Target, an N-acetyltransferase domain-containing protein from Bacillus: MKEKLTKIPLHLQDFQNLKLLLEEIIQDEIEMIEGFSKYTLHISSKESKVTINLRSEFFPNPYLAIAAISIIPSNQGKGSIVLEWFKTFAKEKGFKRLVLQEVITEEGYRFALKNGFSKHVSLYEEMFGKPNRFEGDYELYL

Starting minibinder: NEEDLPEGVSKEFWDMAVQIWRIVNGPSKKMKKKFEKVFIRRVKEAGVKDPEKALEKVKKKAN

Folding the sequences together gives this model.
Amino acid sequence: MKEKLTKIPLHLQDFQNLKLLLEEIIQDEIEMIEGFSKYTLHISSKESKVTINLRSEFFPNPYLAIAAISIIPSNQGKGSIVLEWFKTFAKEKGFKRLVLQEVITEEGYRFALKNGFSKHVSLYEEMFGKPNRFEGDYELYL
Amino acid sequence: NEEDLPEGVSKEFWDMAVQIWRIVNGPSKKMKKKFEKVFIRRVKEAGVKDPEKALEKVKKKAN
Repeated sequence: MKEKLTKIPLHLQDFQNLKLLLEEIIQDEIEMIEGFSKYTLHISSKESKVTINLRSEFFPNPYLAIAAISIIPSNQGKGSIVLEWFKTFAKEKGFKRLVLQEVITEEGYRFALKNGFSKHVSLYEEMFGKPNRFEGDYELYL
Repeated sequence: NEEDLPEGVSKEFWDMAVQIWRIVNGPSKKMKKKFEKVFIRRVKEAGVKDPEKALEKVKKKAN
């Protein structure tokens, strides 16, 4: 039923196919660096053509958080292609949700909805209501 | 020991829960009951074995 209440590690070797996908998209080199723990990963390119920050979290159930996602030039469908890779990856690794964190723009909101995400209501927001804005975390159950 | 974070609850969620209890723990029965219901539901989803015990720990910590 409910499995372990621990974080799933993000091993660099598990992301080699993503590296190749991103390099094909931008026609340039992708760098992947473990963050401050084995539960964080930073993905970037020269000139910030790609910026993707990942976190592995577990509450209330295991989820892969995408704390930043930017692929330049925008609005060419590339973000959705990469997001589909993440959906497949996260499901295979045992994550229950994929989460886009700290969405702050209408464009980010529309991107989230287009890709099947819905607003995650925090404990604070459930108790006291939410601001009338697009801001917040967006989740997709896998 | 009883000061420890309940197993299966993230520190972030725990800290937020404690702060929310401090806010709602006043004369209003409505907000206290709402918090209790919401907290119990969320920790049950996480698979916490004794949600009522976890709730009492939040209240004790908030004091």

All structures and binding outcomes described here come from computation, not measurement.

## Trial 1: Position 20

What happens if we mutate the binder's Ile20 to Val, in helix 1?

Result: The modelled interface improves, and this becomes the working design. Valine is one carbon smaller but still meets the target's Leu123, Tyr124, Met127 and Phe128. Binder Met16 now reaches target Ser122, and binder Val38 reaches target Leu123, so the smaller side chain may let the helices settle closer.

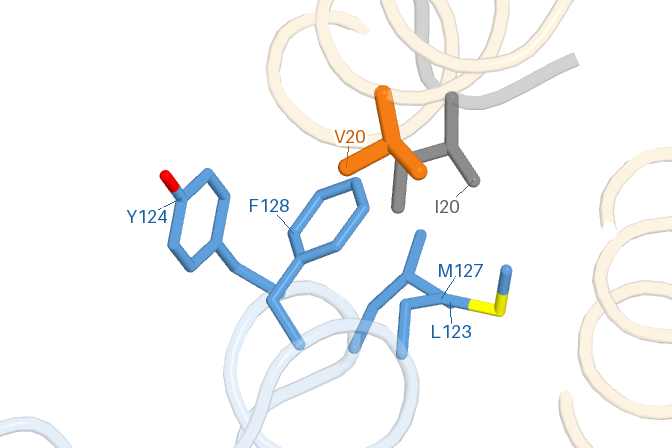
Ile20 to Val, with the old side chain gray, the new one orange, and target Leu123, Tyr124, Met127 and Phe128 blue. Dashes in these pictures mark polar contacts in a single prediction; the text counts only contacts that most of the models share.

## Trial 2: Position 38

What does Val38 to Leu do in the binder's helix 2?

Result: Predicted binding is essentially unchanged, and the working design keeps valine. Both hydrophobic side chains lie against the target's Leu123, Glu126 and Met127. Leucine finds no new partner, while binder Met16 loses target Ser122 and binder Val20 loses target Leu123.

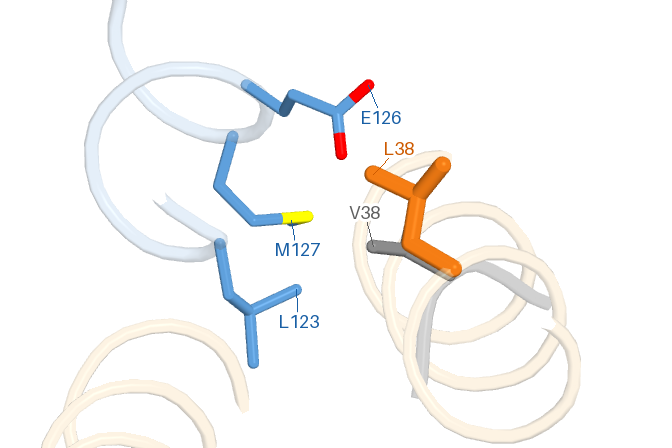
Val38 to Leu beside target Leu123, Glu126 and Met127.

## Trial 3: Positions 13 and 38

Suppose Val38 to Leu comes with Phe13 to Glu, in helix 1. What would you expect?

Result: The variant is far inferior by the score and is dropped. It cannot be placed reliably on the target. Binder Phe13 had rested against target Phe59 and Leu123, oily partners poorly suited to a carboxylate. Since Leu38 alone is neutral, glutamate is the likely cause.

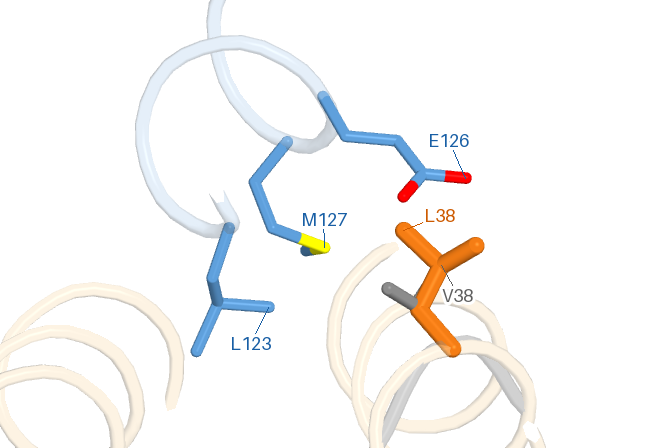
Val38 to Leu, overlaid on the earlier pose, near target Leu123, Glu126 and Met127.

## Trial 4: Positions 9, 12 and 16

How does the binder fare with Val9 to Leu in a loop, plus Glu12 to Arg and Met16 to Tyr in helix 1?

Result: The predicted effect is strongly negative, and none is kept. Leu9 preserves the contact with target Phe59. Arg12 looks attractive, trading a like charge near target Glu57 for a salt bridge to Asp137 and contact with Gln101. But where Met16 lay against target Ser122, Leu123 and Tyr124, tyrosine only grazes Leu123, and binder Glu45 also leaves target Pro60. The lost packing may outweigh the new charge pair.

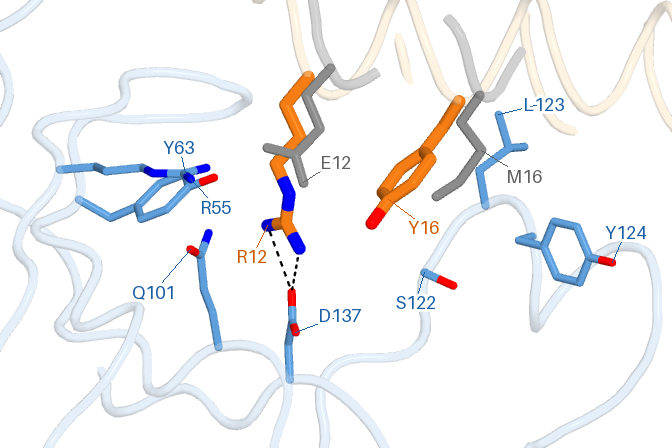
Glu12 to Arg and Met16 to Tyr, with target residues including Gln101, Leu123, Tyr124 and Asp137.

## Trial 5: Positions 16, 20 and 23

What follows from Met16 to Ala, Val20 to Asp and Ile23 to Gly, all along helix 1?

Result: The modelled interface deteriorates sharply, so the working design stands. No dependable binding arrangement emerges. The original residues covered the target's largely hydrophobic patch of Ser122, Leu123, Tyr124, Met127 and Phe128. Lost bulk, a buried charge and glycine's tendency to loosen helices could each contribute.

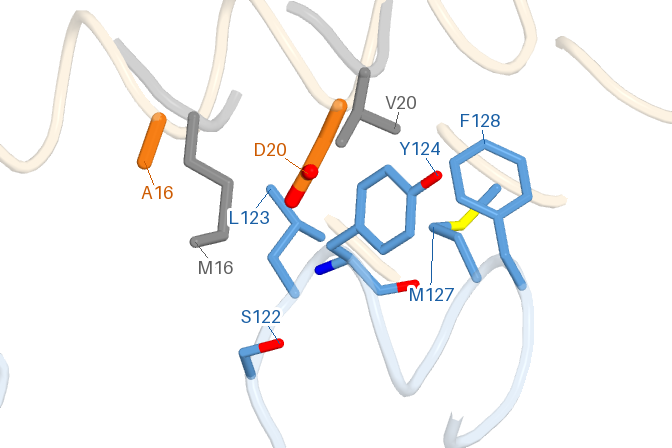
Val20 to Asp and Met16 to Ala, overlaid on the earlier pose, facing target Leu123, Tyr124, Met127 and Phe128.

## Trial 6: Positions 42 and 59

Now take Arg42 to Trp in helix 2 and Lys59 to Phe in helix 3. Which way does the prediction move?

Result: The pair is predicted to improve binding, and both enter the working design. Arg42 had hydrogen-bonded to the backbone of target Val121 and Ser122, touched Leu123 and formed a salt bridge with Glu126. Tryptophan spreads its broad ring across target Phe59, Pro60, His120, Ser122 and Leu123, and hydrogen-bonds to Glu126. Binder Glu45 gains a hydrogen bond to target Asn61, while binder Met16 loses target Ser122. The binder's own position 59 has no lasting target contact before or after, which points toward tryptophan, though the two mutations are not separated.

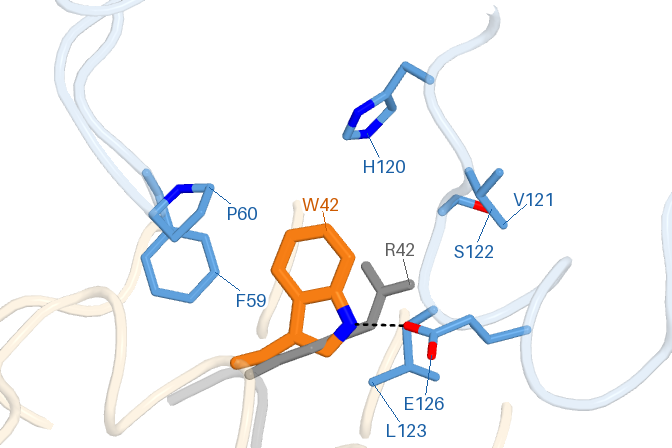
Arg42 to Trp among target Phe59, Pro60, His120, Val121, Ser122, Leu123 and Glu126.

## Trial 7: Positions 10, 20 and 42

What if the loop mutation Ser10 to Thr accompanies Val20 to Met and Trp42 to Arg?

Result: This is a much poorer predicted binder and is set aside. Its position on the target is uncertain. Ser10 had touched target Phe58 and Phe59, and the larger threonine and methionine may crowd their sites just as tryptophan's broad contact is removed. Earlier designs accommodate Arg42, so that reversal may not be the whole explanation.

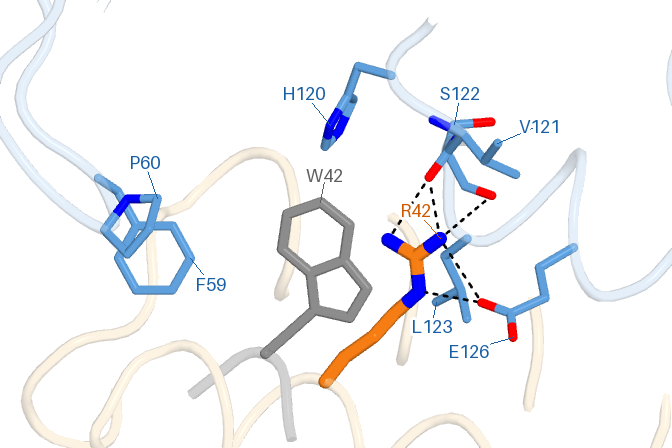
Trp42 to Arg near target Phe59, Pro60, His120, Leu123 and Glu126.

## Trial 8: Position 13

How does the binder respond to Phe13 to Met alone?

Result: The mutation is predicted to impair binding severely, and Phe13 stays. The model finds no convincing complex. Methionine is hydrophobic too, which suggests that target Phe59 and Leu123 favor the shape and rigidity of an aromatic ring as well as its oiliness.

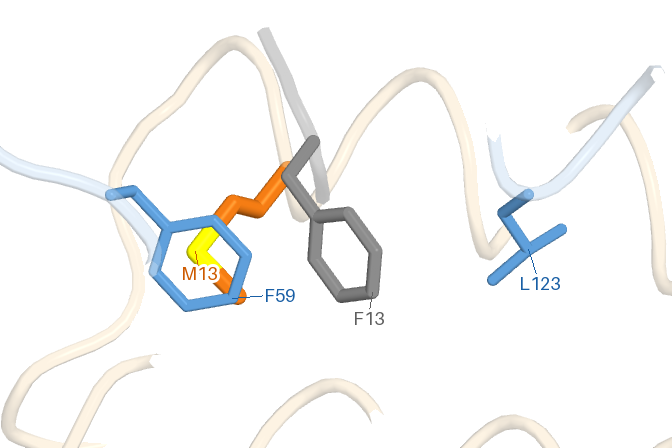
Phe13 to Met, overlaid on the earlier pose, with target Phe59 and Leu123.

## Trial 9: Positions 14, 38 and 63

Consider Trp14 to Phe in helix 1, Val38 to Leu, and Asn63 to Gln at the binder's end. What is their joint effect?

Result: The variant is superior by the score, and all three join the working design. Leu38 meets target Leu123, Glu126 and Met127, as valine did. Positions 14 and 63 make no consistent target contact in either form, and binder Met31 loses target Phe128. These contacts do not explain the gain, and no single mutation can be credited.

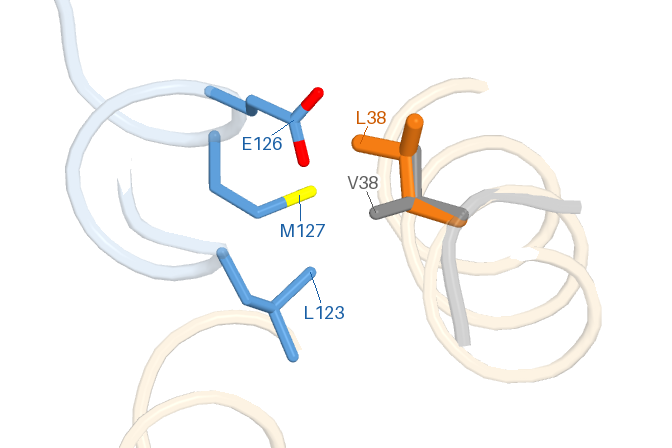
Val38 to Leu against target Leu123, Glu126 and Met127.

## Trial 10: Positions 9, 34 and 38

What about Val9 to Phe in the loop, with Lys34 to Val and Leu38 to Tyr in helix 2?

Result: The predicted effect is heavily negative, and the set is discarded. No bound orientation can be trusted. Lys34 had lain along target Met127 and hydrogen-bonded to the backbone of Glu126, a bond valine's side chain cannot make. The new rings may also be too bulky where Val9 met target Phe59 and Leu38 met target Leu123, Glu126 and Met127.

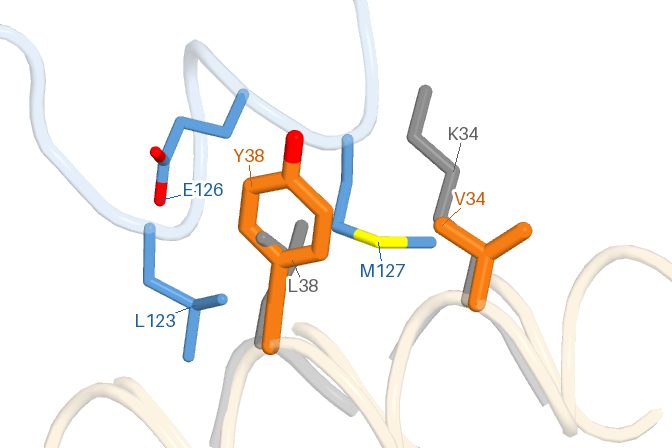
Leu38 to Tyr and Lys34 to Val, overlaid on the earlier pose, by target Leu123, Glu126 and Met127.

## Trial 11: Positions 16, 35 and 45

Where do Met16 to Ile in helix 1, and Phe35 to Ile and Glu45 to Trp in helix 2, take us?

Result: They give a far poorer predicted binder, which is not kept. With its placement unresolved, we can only ask what is at risk. Met16 had contacted target Leu123 and Tyr124, Phe35 target Leu123 and Met127, and Glu45 target Pro60 and, through a hydrogen bond, Asn61. Branched isoleucines may fit these sites less well, and tryptophan lacks glutamate's hydrogen-bond acceptors.

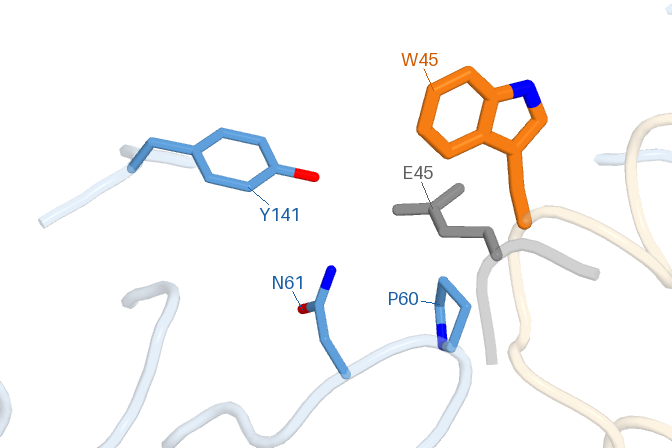
Glu45 to Trp, overlaid on the earlier pose, near target Pro60, Asn61 and Tyr141.

## Trial 12: Positions 13, 38 and 41

What do you predict for Phe13 to Met, Leu38 to Ala and Arg41 to Pro together?

Result: By the score they are greatly inferior, and the working design stands. The complex is no longer well defined. Met13 is already damaging alone. In addition, alanine offers less surface to target Leu123 and Met127, while proline removes Arg41's salt bridge to target Glu126 and may distort helix 2.

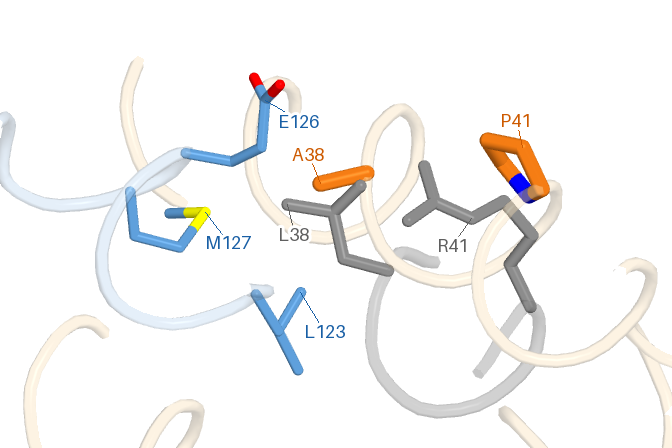
Leu38 to Ala and Arg41 to Pro beside target Leu123, Glu126 and Met127.

## Trial 13: Position 43

What comes of Val43 to Lys, in helix 2?

Result: The modelled interface deteriorates drastically, and valine is retained. The variant has no reliable docking position. Val43 only brushes target Phe59, so lost contact explains little. A long, charged side chain might instead disturb the binder's own packing.

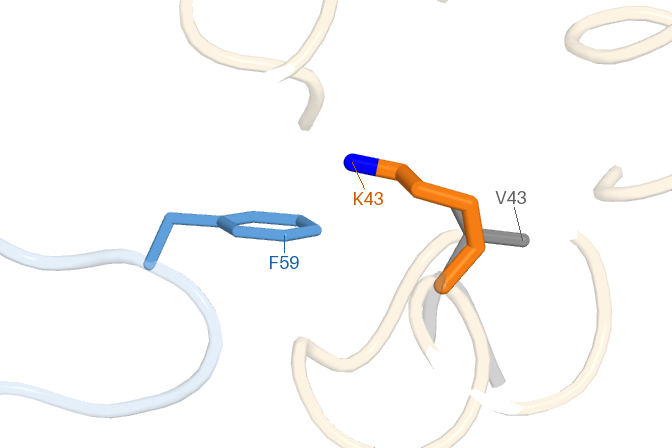
Val43 to Lys, overlaid on the earlier pose, with target Phe59.

## Trial 14: Position 34

What happens with Lys34 to Ala by itself?

Result: It is predicted to impair binding greatly and is rejected. A credible bound structure is lacking. Alanine cannot replace lysine's hydrogen bond to the backbone of target Glu126, and offers little to Met127. Lysine's length, its amino group, or both appear important.

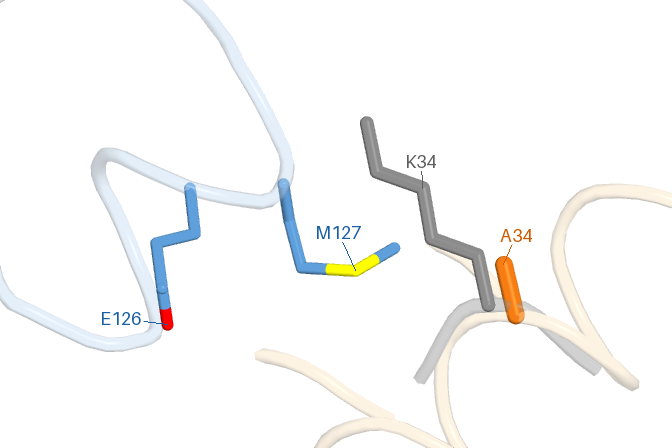
Lys34 to Ala, overlaid on the earlier pose, near target Glu126 and Met127.

## Trial 15: Position 38

How does Leu38 to Pro compare with the working design?

Result: It is far inferior by the score, so leucine remains. The binder's location becomes doubtful. Proline lacks the backbone NH that a helix relies on, so it probably disrupts helix 2 where it faces target Leu123, Glu126 and Met127. Valine and leucine both preserve that NH.

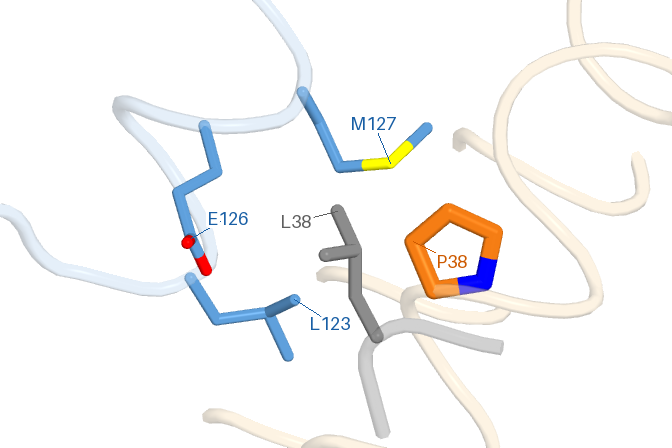
Leu38 to Pro, overlaid on the earlier pose, facing target Leu123, Glu126 and Met127.

## Trial 16: Position 46

What does Ala46 to Leu do, further along helix 2?

Result: The predicted effect is strongly negative, and alanine stays. The model cannot seat the variant with any certainty. Ala46 nestles against target Phe59 and Pro60, where there is probably room for a methyl group but not for leucine.

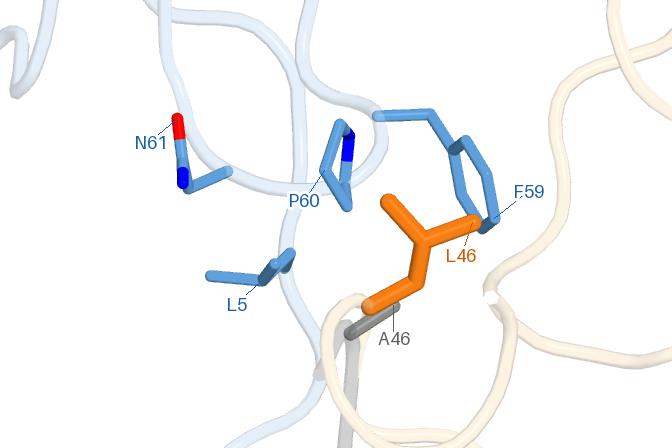
Ala46 to Leu, overlaid on the earlier pose, among target Leu5, Phe59, Pro60 and Asn61.

## What this target wants

The best design overall comes from trial 9: NEEDLPEGVSKEFFDMAVQVWRIVNGPSKKMKKKFEKLFIRWVKEAGVKDPEKALEKVFKKAQ

It carries Trp14 to Phe, Ile20 to Val, Val38 to Leu, Arg42 to Trp, Lys59 to Phe and Asn63 to Gln. It is a far better predicted binder than the start, with a confidently modelled interface.

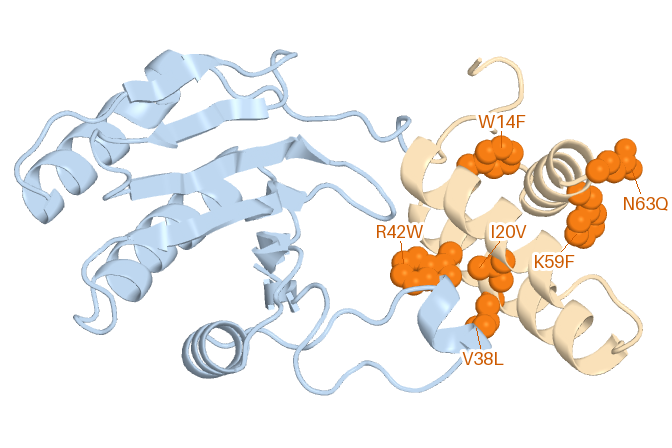
The final complex, with the target pale blue, the binder pale orange and mutated side chains as orange spheres.

The predictions favor a closely fitted hydrophobic face covering two target patches: the loop around Phe59 and Pro60, and the helical surface of Leu123, Tyr124, Met127 and Phe128. On the binder, aromatic Phe13 and Trp42 bridge these patches. Met16, Ile23, Val24 and Phe35 add nonpolar cover, with valine preferred to isoleucine at 20, valine or leucine at 38, and small alanine at 46.

They also favor polar anchors: binder Lys34 bonding to the backbone of target Glu126, binder Arg41 pairing with that residue's charge, and binder Glu45 bonding to target Asn61. Of these, only Lys34 is tested alone.

The predictions argue against losing the ring at binder position 13, shortening Lys34, placing lysine at 43, adding bulk at 46, putting proline in helix 2, or introducing acidic side chains into the hydrophobic face.